# Side-chain swaps in a minibinder against a Microbacteriaceae SRPBCC family protein

The target was an SRPBCC family protein from Microbacteriaceae.

Target sequence: MTDIKAEADRLVADGVRSMTIERKESAAGAVLTISHVYPTGLDDLWDAIVDQQRLARWFGNVAGDFRVGGTYEVEGNATGTILTCNAPNGFSATWDFGGGTSDIRVRLAPEGDGTRLTLEHAADVPYEFYDVFGPGATGVGWDQGLLGLAAYLALDTSAPVETTEWAASVDGLAFIRATAAAWGDAAIAAGETEESARASAARTADFFSGASEPQV

Starting binder sequence: RISRRRVRSYAGFYAFVLEEALERLREKRDLSPRERALLEGIEEIMDGGERDPEERDRVMREAVRYLRR

All structures and binding changes described here were predicted by computer, and none was measured in the laboratory.

## 1. F13Y

Phe13, in the binder's first helix, lay against target residues Phe129, Phe133, Ala137, Thr138, Phe207 and Phe208. Swapping it for tyrosine was computed to be unfavorable. No reliable complex emerged, perhaps because this largely nonpolar pocket had little room for a hydroxyl group.

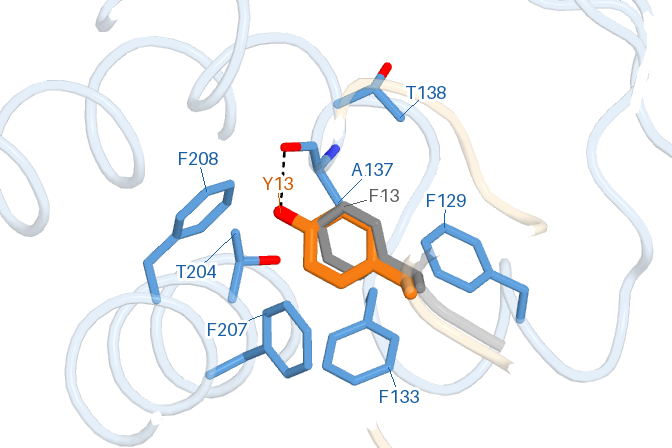
F13Y near target Phe129, Phe133, Phe207 and Phe208, with the old side chain gray, the new one orange and target residues blue. In every panel, a dashed line is a polar contact in that particular model; the text goes by what most predictions agree on, which may be fewer bonds.

## 2. Y10G/R68V/R69S

Binder Tyr10 touched target Ala123, Val125, Phe129 and Thr138 and hydrogen-bonded to the Pro135 backbone. Binder Arg68 formed a salt bridge with target Asp206, while Arg69 had no lasting partner. The swaps were predicted to be tolerated but were not kept. The binder shifted: Gly10 made a backbone hydrogen bond with target Gly141, Val68 met target Val132, and Ser69 stayed free. New packing on target Phe97 and Phe207 may have offset lost hydrogen bonds from the binder's N-terminal loop.

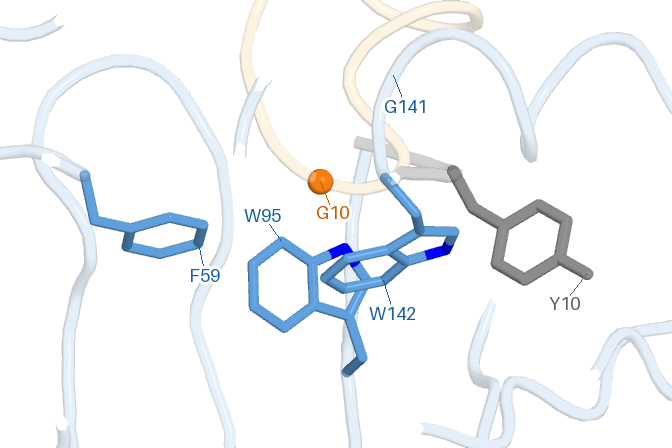
Y10G near target Phe59, Trp95, Gly141 and Trp142, with the old binder overlaid on the new pose.

## 3. P53Y

Pro53, in the binder's third helix, only grazed target Glu128. Tyrosine there ranked level with the parent sequence, which was retained. The new ring found no stable partner, suggesting that this position lay outside the working interface.

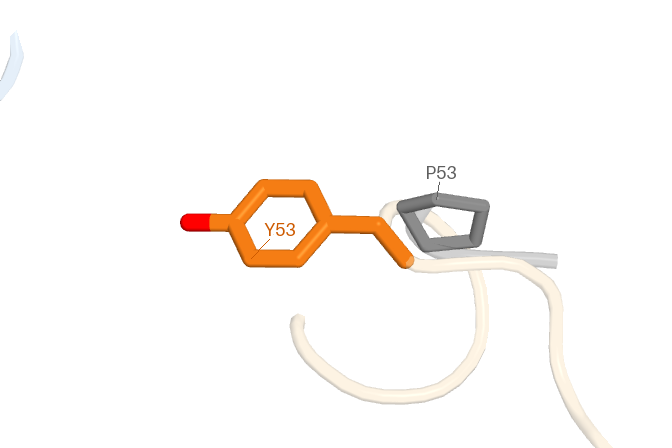
P53Y, with the old binder overlaid on the new pose and no target residue close enough to show.

## 4. R4A/R24K

Binder Arg4 hydrogen-bonded to the backbone of target Phe207 and rested against Phe207, Phe208 and Gly210. Arg24, in the first helix, touched target Glu213. The pair gave a predicted loss and could not be placed reliably on the target. Alanine lacks arginine's reach and side-chain hydrogen bonding, a plausible cause, although neither swap was tested alone.

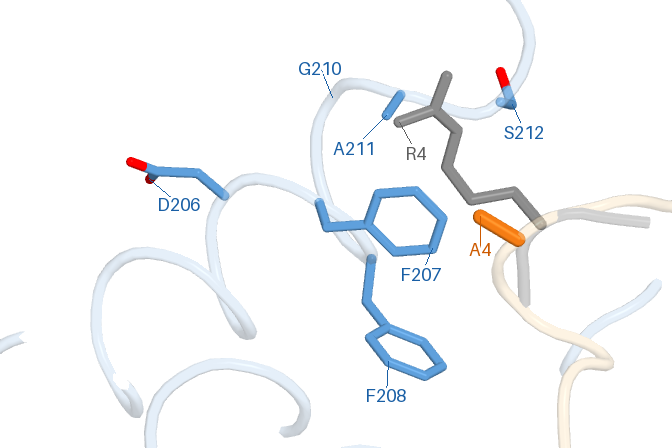
R4A beside target Phe207, Phe208 and Gly210.

## 5. R68K

This step replaced Arg68, the third-helix partner of target Asp206, with lysine. The swap was computed to be neutral and was set aside. Lys68 held no persistent contact, so the salt bridge had apparently contributed little.

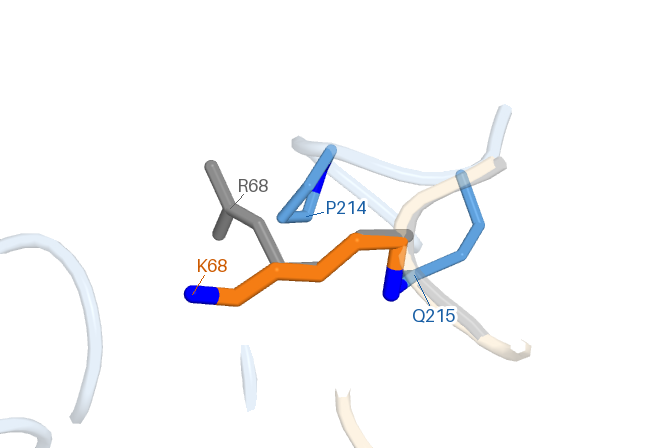
R68K near target Pro214 and Gln215, with the old binder overlaid on the new pose.

## 6. R8E

Binder loop residue Arg8 lay against target Phe59, Trp95, Gly141 and Trp142. It also hydrogen-bonded with Trp95 and Gly141 and formed a salt bridge with Glu162. The glutamate variant was expected to be a weaker binder. Its placement was uncertain; a shorter, negative side chain probably suited neither the aromatic pocket nor the nearby acid.

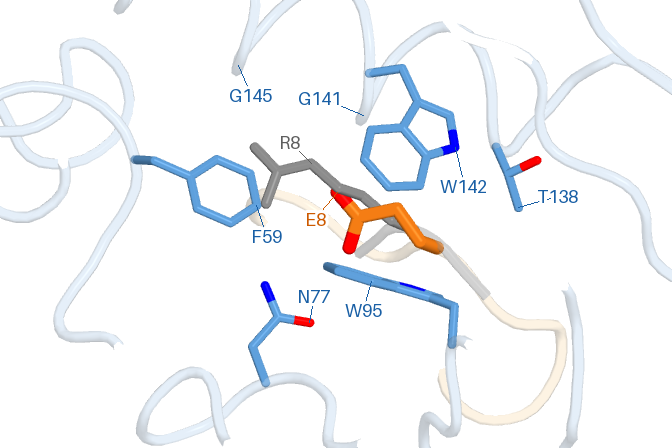
R8E among target Phe59, Trp95, Gly141 and Trp142.

## 7. R68F

Arg68, still paired with target Asp206, was swapped for phenylalanine. This was predicted to be advantageous, and the variant became the parent sequence. Phe68 settled against target Val132 and Phe133. A large ring presumably covered this nonpolar patch better than arginine, lysine or the smaller valine had.

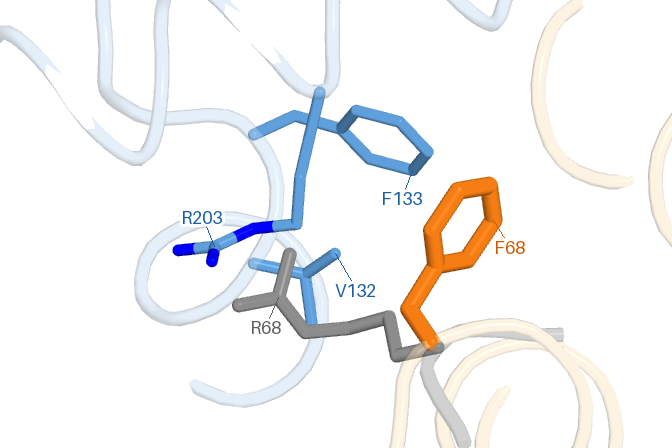
R68F near target Val132, Phe133 and Arg203, with the old binder overlaid on the new pose.

## 8. S3K/R6T/R56E

Binder Ser3 and Arg56 had no stable contacts in the parent sequence. Loop residue Arg6 hydrogen-bonded with target Phe59 and Asn77 and formed a salt bridge with Glu162. The result was a large predicted loss, with no dependable model of the complex. Threonine was probably too short to replace Arg6, and Glu56 may have been repelled by target Glu128, but these effects could not be separated.

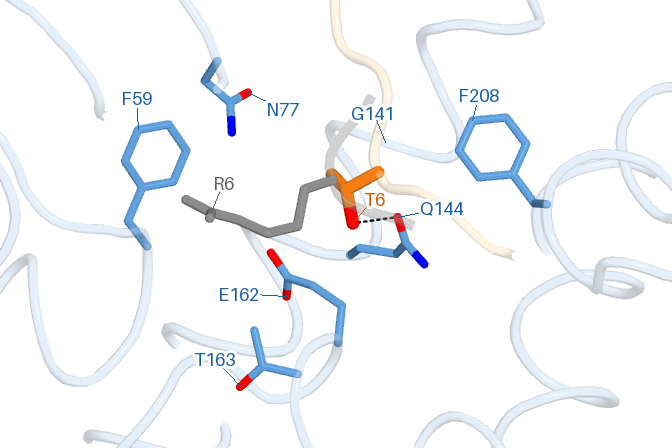
R6T near target Phe59, Asn77 and Glu162.

## 9. R8K/F13I/V17L

Binder Arg8 occupied the pocket at target Trp95 and Trp142. In the first helix, Phe13 sat among the target's phenylalanines and Val17 brushed target Phe207. The combination was computed to be favorable and was carried forward. Lys8 kept the pocket packing without arginine's hydrogen bonds or salt bridge. Ile13 touched target Phe129, Phe133 and Phe207, Leu17 reached Phe133, and binder Arg5 gained a hydrogen bond to the target Ser209 backbone. The aliphatic pair may have fitted the aromatic surface better, though no swap could be credited individually.

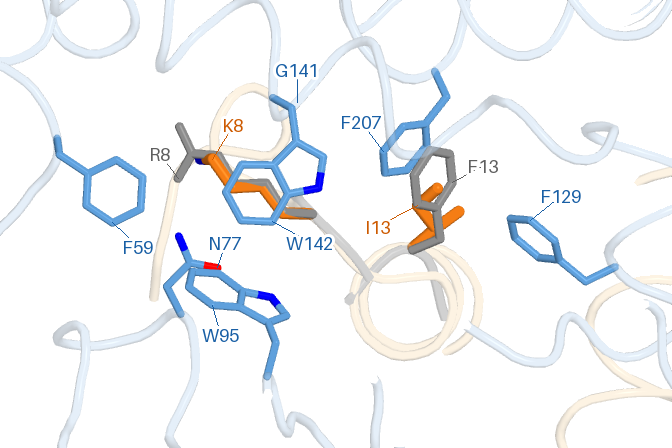
R8K and F13I with target Phe59, Trp95, Phe129, Trp142 and Phe207.

## 10. R5L/R61K

Binder Arg5 touched target Glu162, Ala167 and Ile176 and bonded to the Ser209 backbone, while third-helix Arg61 formed a salt bridge with target Glu128. The swaps brought no predicted gain or loss and were dropped. Leu5 lay against target Gln144, Glu162, Ile176 and Phe208, and Lys61 touched Glu128 without bridging to it. Nonpolar packing may have compensated for the missing polar bonds.

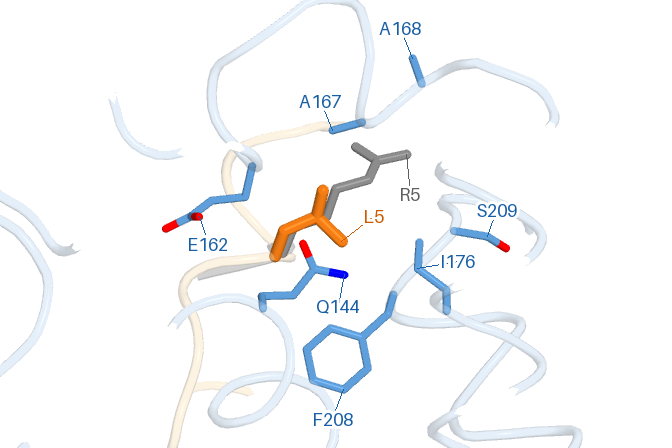
R5L near target Gln144, Glu162, Ile176, Phe208 and Ser209.

## 11. V7I/Y10M/D57R

Binder Val7 skimmed target Thr138, Gly141 and Phe208, Tyr10 rested on target Pro126 and Phe129, and third-helix Asp57 had no regular partner. The variant ranked about the same as the parent sequence, which stayed in place. Ile7 reached target Phe207, and Met10 touched Val125, Phe129 and Thr138. Arg57 formed a salt bridge with target Glu128 while binder Arg61 lost its own, so gains and losses may have cancelled.

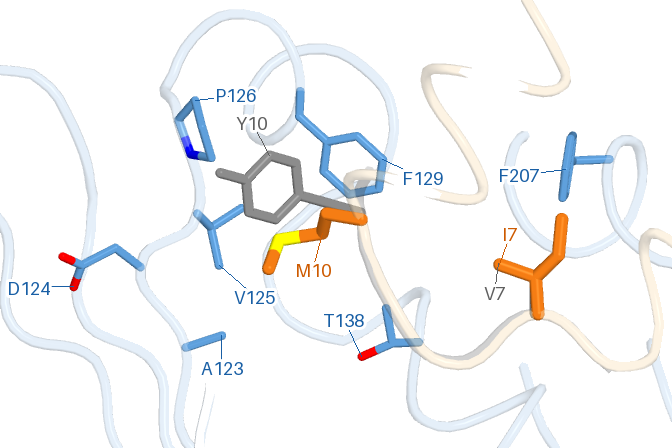
Y10M and V7I with target Val125, Pro126, Phe129, Thr138 and Phe207.

## 12. Y10W

Tyr10, lying on target Pro126 and Phe129, was enlarged to tryptophan. The swap was predicted to be tolerated and was not adopted. Trp10 kept both contacts, added target Val125 and hydrogen-bonded to the Asp124 backbone. The site evidently accommodated a larger ring without rewarding it.

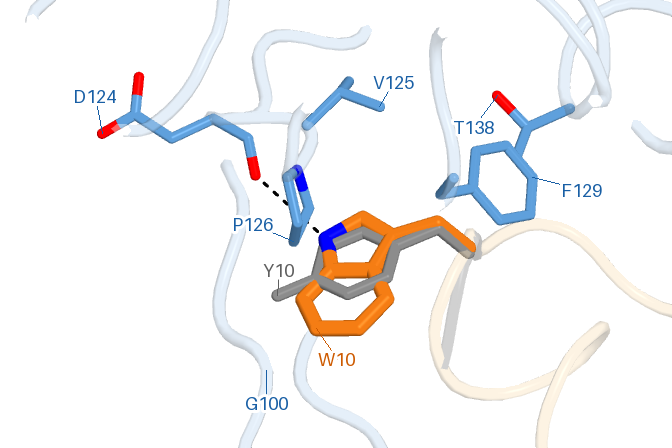
Y10W beside target Asp124, Val125, Pro126 and Phe129.

## 13. Y14M/D57R

Tyr14, in the binder's first helix, leaned on target Phe129, and binder Asp57 remained unpaired. These swaps produced a large predicted gain and defined the new parent sequence. Met14 made only marginal contact with Phe129, while Arg57 touched target Glu128 and formed a salt bridge with Asp131. Binder Lys8 regained its backbone hydrogen bond with target Trp95. A positive charge likely suited the acidic patch, but D57R had also appeared in the neutral step 11, so it could not take sole credit.

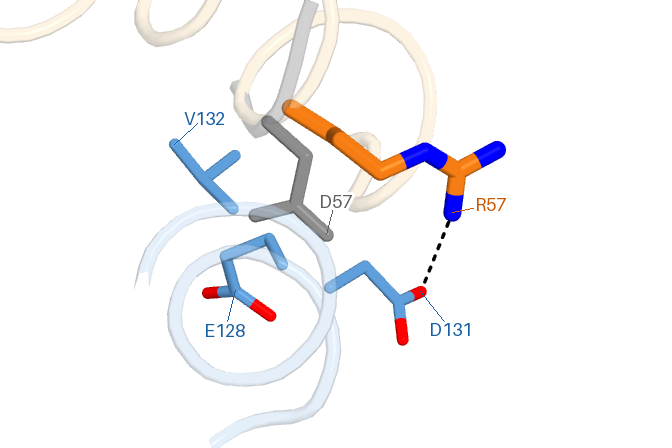
D57R near target Glu128, Asp131 and Val132, with the old binder overlaid on the new pose.

## 14. R5I/K8R/K28P

Binder Arg5 touched target Glu162 and Ile176 and bonded to the Ser209 backbone. Lys8 filled its aromatic pocket, and loop residue Lys28 had no consistent contact. Together the swaps were predicted to be severely damaging and were discarded. Ile5 gained target Gln144 but lost the Ser209 bond, Arg8 recovered its bonds to target Gly141 and Glu162, and Pro28 stayed free. The contacts did not explain so large a loss; proline may have strained the binder's backbone.

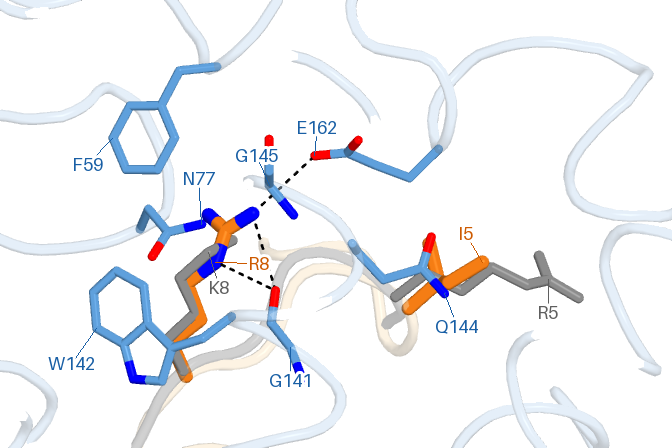
K8R and R5I with target Phe59, Gly141, Trp142, Gln144 and Glu162.

## 15. R5L/R24Q

Binder Arg5 again held the target Ser209 backbone, and Arg24 rested on target Pro214. This variant was expected to be a weaker binder than the parent sequence. Leu5 packed as in step 10, while Gln24 merely brushed target Ser212. Since leucine had been tolerated before, the loss may have come from R24Q or from the changed background.

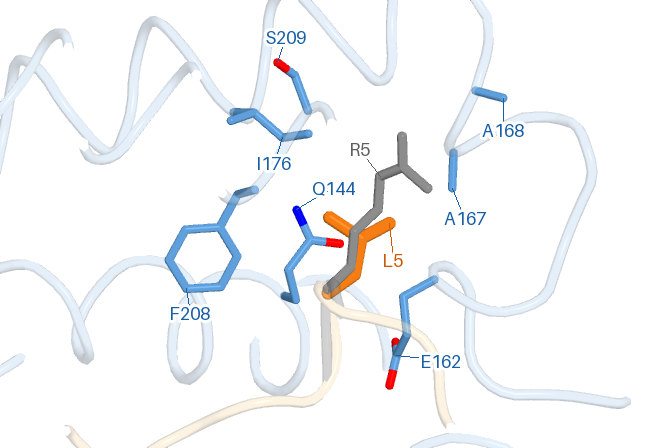
R5L near target Gln144, Glu162, Ile176, Phe208 and Ser209.

## 16. Y10M

Binder Tyr10 now covered target Val125, Pro126 and Phe129. Swapping it for methionine was computed to be strongly unfavorable. Met10 exchanged Pro126 for target Thr138, and third-helix contacts with target Phe129 and Asp131 were lost. Methionine and even glycine had been tolerated in earlier combinations, so the ring's value probably depended on the surrounding sequence.

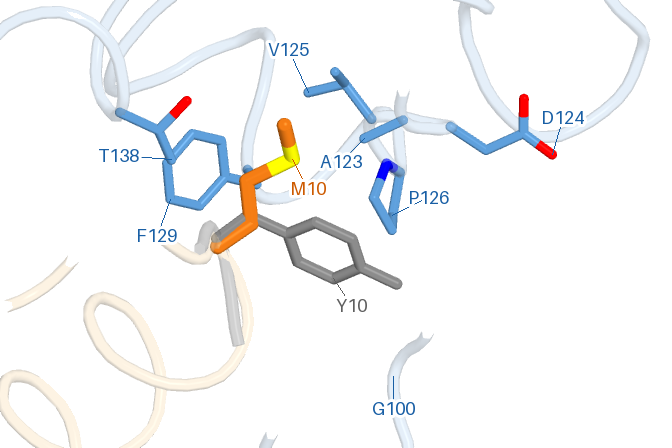
Y10M beside target Val125, Pro126, Phe129 and Thr138.

## 17. R56K

In this parent sequence, third-helix Arg56 formed a salt bridge with target Glu128. Lysine in its place ranked worse. Lys56 still touched Glu128, but the bridge disappeared, as did binder Met60's packing on target Glu128 and Phe129. Arginine's longer reach and broad charged tip may have steadied this helix.

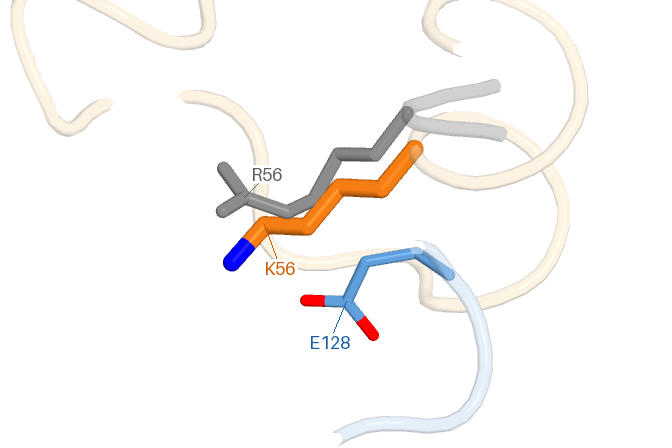
R56K beside target Glu128.

## 18. L18K

Leu18, in the binder's first helix, had no sustained contact with the target. The swap to lysine gave a predicted loss. Lys18 found no partner either, yet binder Arg5 lost its bond to target Ser209 and Ile13 left target Ala137. The effect was presumably indirect, perhaps through disturbed packing within the binder.

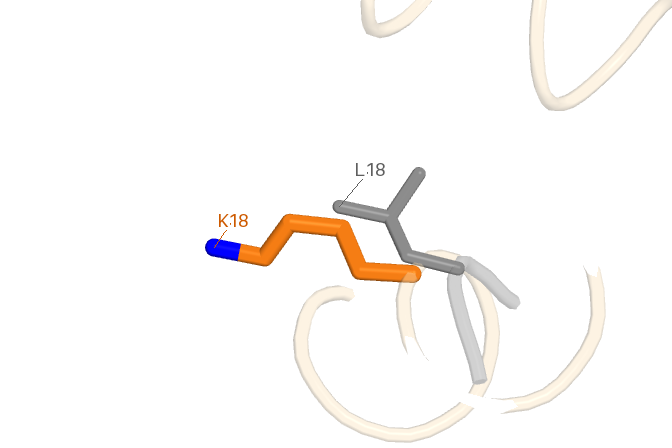
L18K, with no target residue close enough to show.

## What the predictions favored

The best design came from step 13 and carried R8K/F13I/Y14M/V17L/D57R/R68F. It ranked far better than the start, and its interface was modelled with confidence.

Final binder sequence: RISRRRVKSYAGIMAFLLEEALERLREKRDLSPRERALLEGIEEIMDGGERDPEERRRVMREAVRYLFR

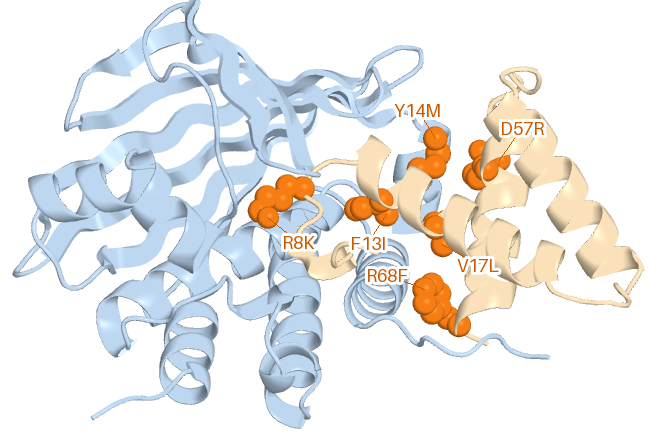
The whole final complex, with the target pale blue, the binder pale orange and the side chains that differ from the start as orange spheres.

In the binder's N-terminal loop, the predictions favored long, positive side chains. Arg4 and Arg5 bonded to the target backbone at Phe207 and Ser209, Arg6 paired with target Glu162, and Lys8 lay against target Phe59, Trp95 and Trp142.

Along the helices, they favored nonpolar residues facing the target's phenylalanines. Binder Ile13, Phe16, Leu17, Met60 and Val64 covered target Phe129, Phe133, Phe207 and Phe208, with an aromatic ring at position 10 beside target Pro126. Phe68, the only swap to give a predicted gain by itself, ended against target Asp206, Phe207 and Ala211. Arginines at binder positions 56 and 57 matched target Glu128 and Asp131.

The predictions disfavored an acid at binder position 8, tyrosine at 13 and, in the final background, methionine at 10 or lysine at 18 or 56. Shortening Arg4, Arg6 or Arg24 also appeared risky, although that evidence came only from combined swaps.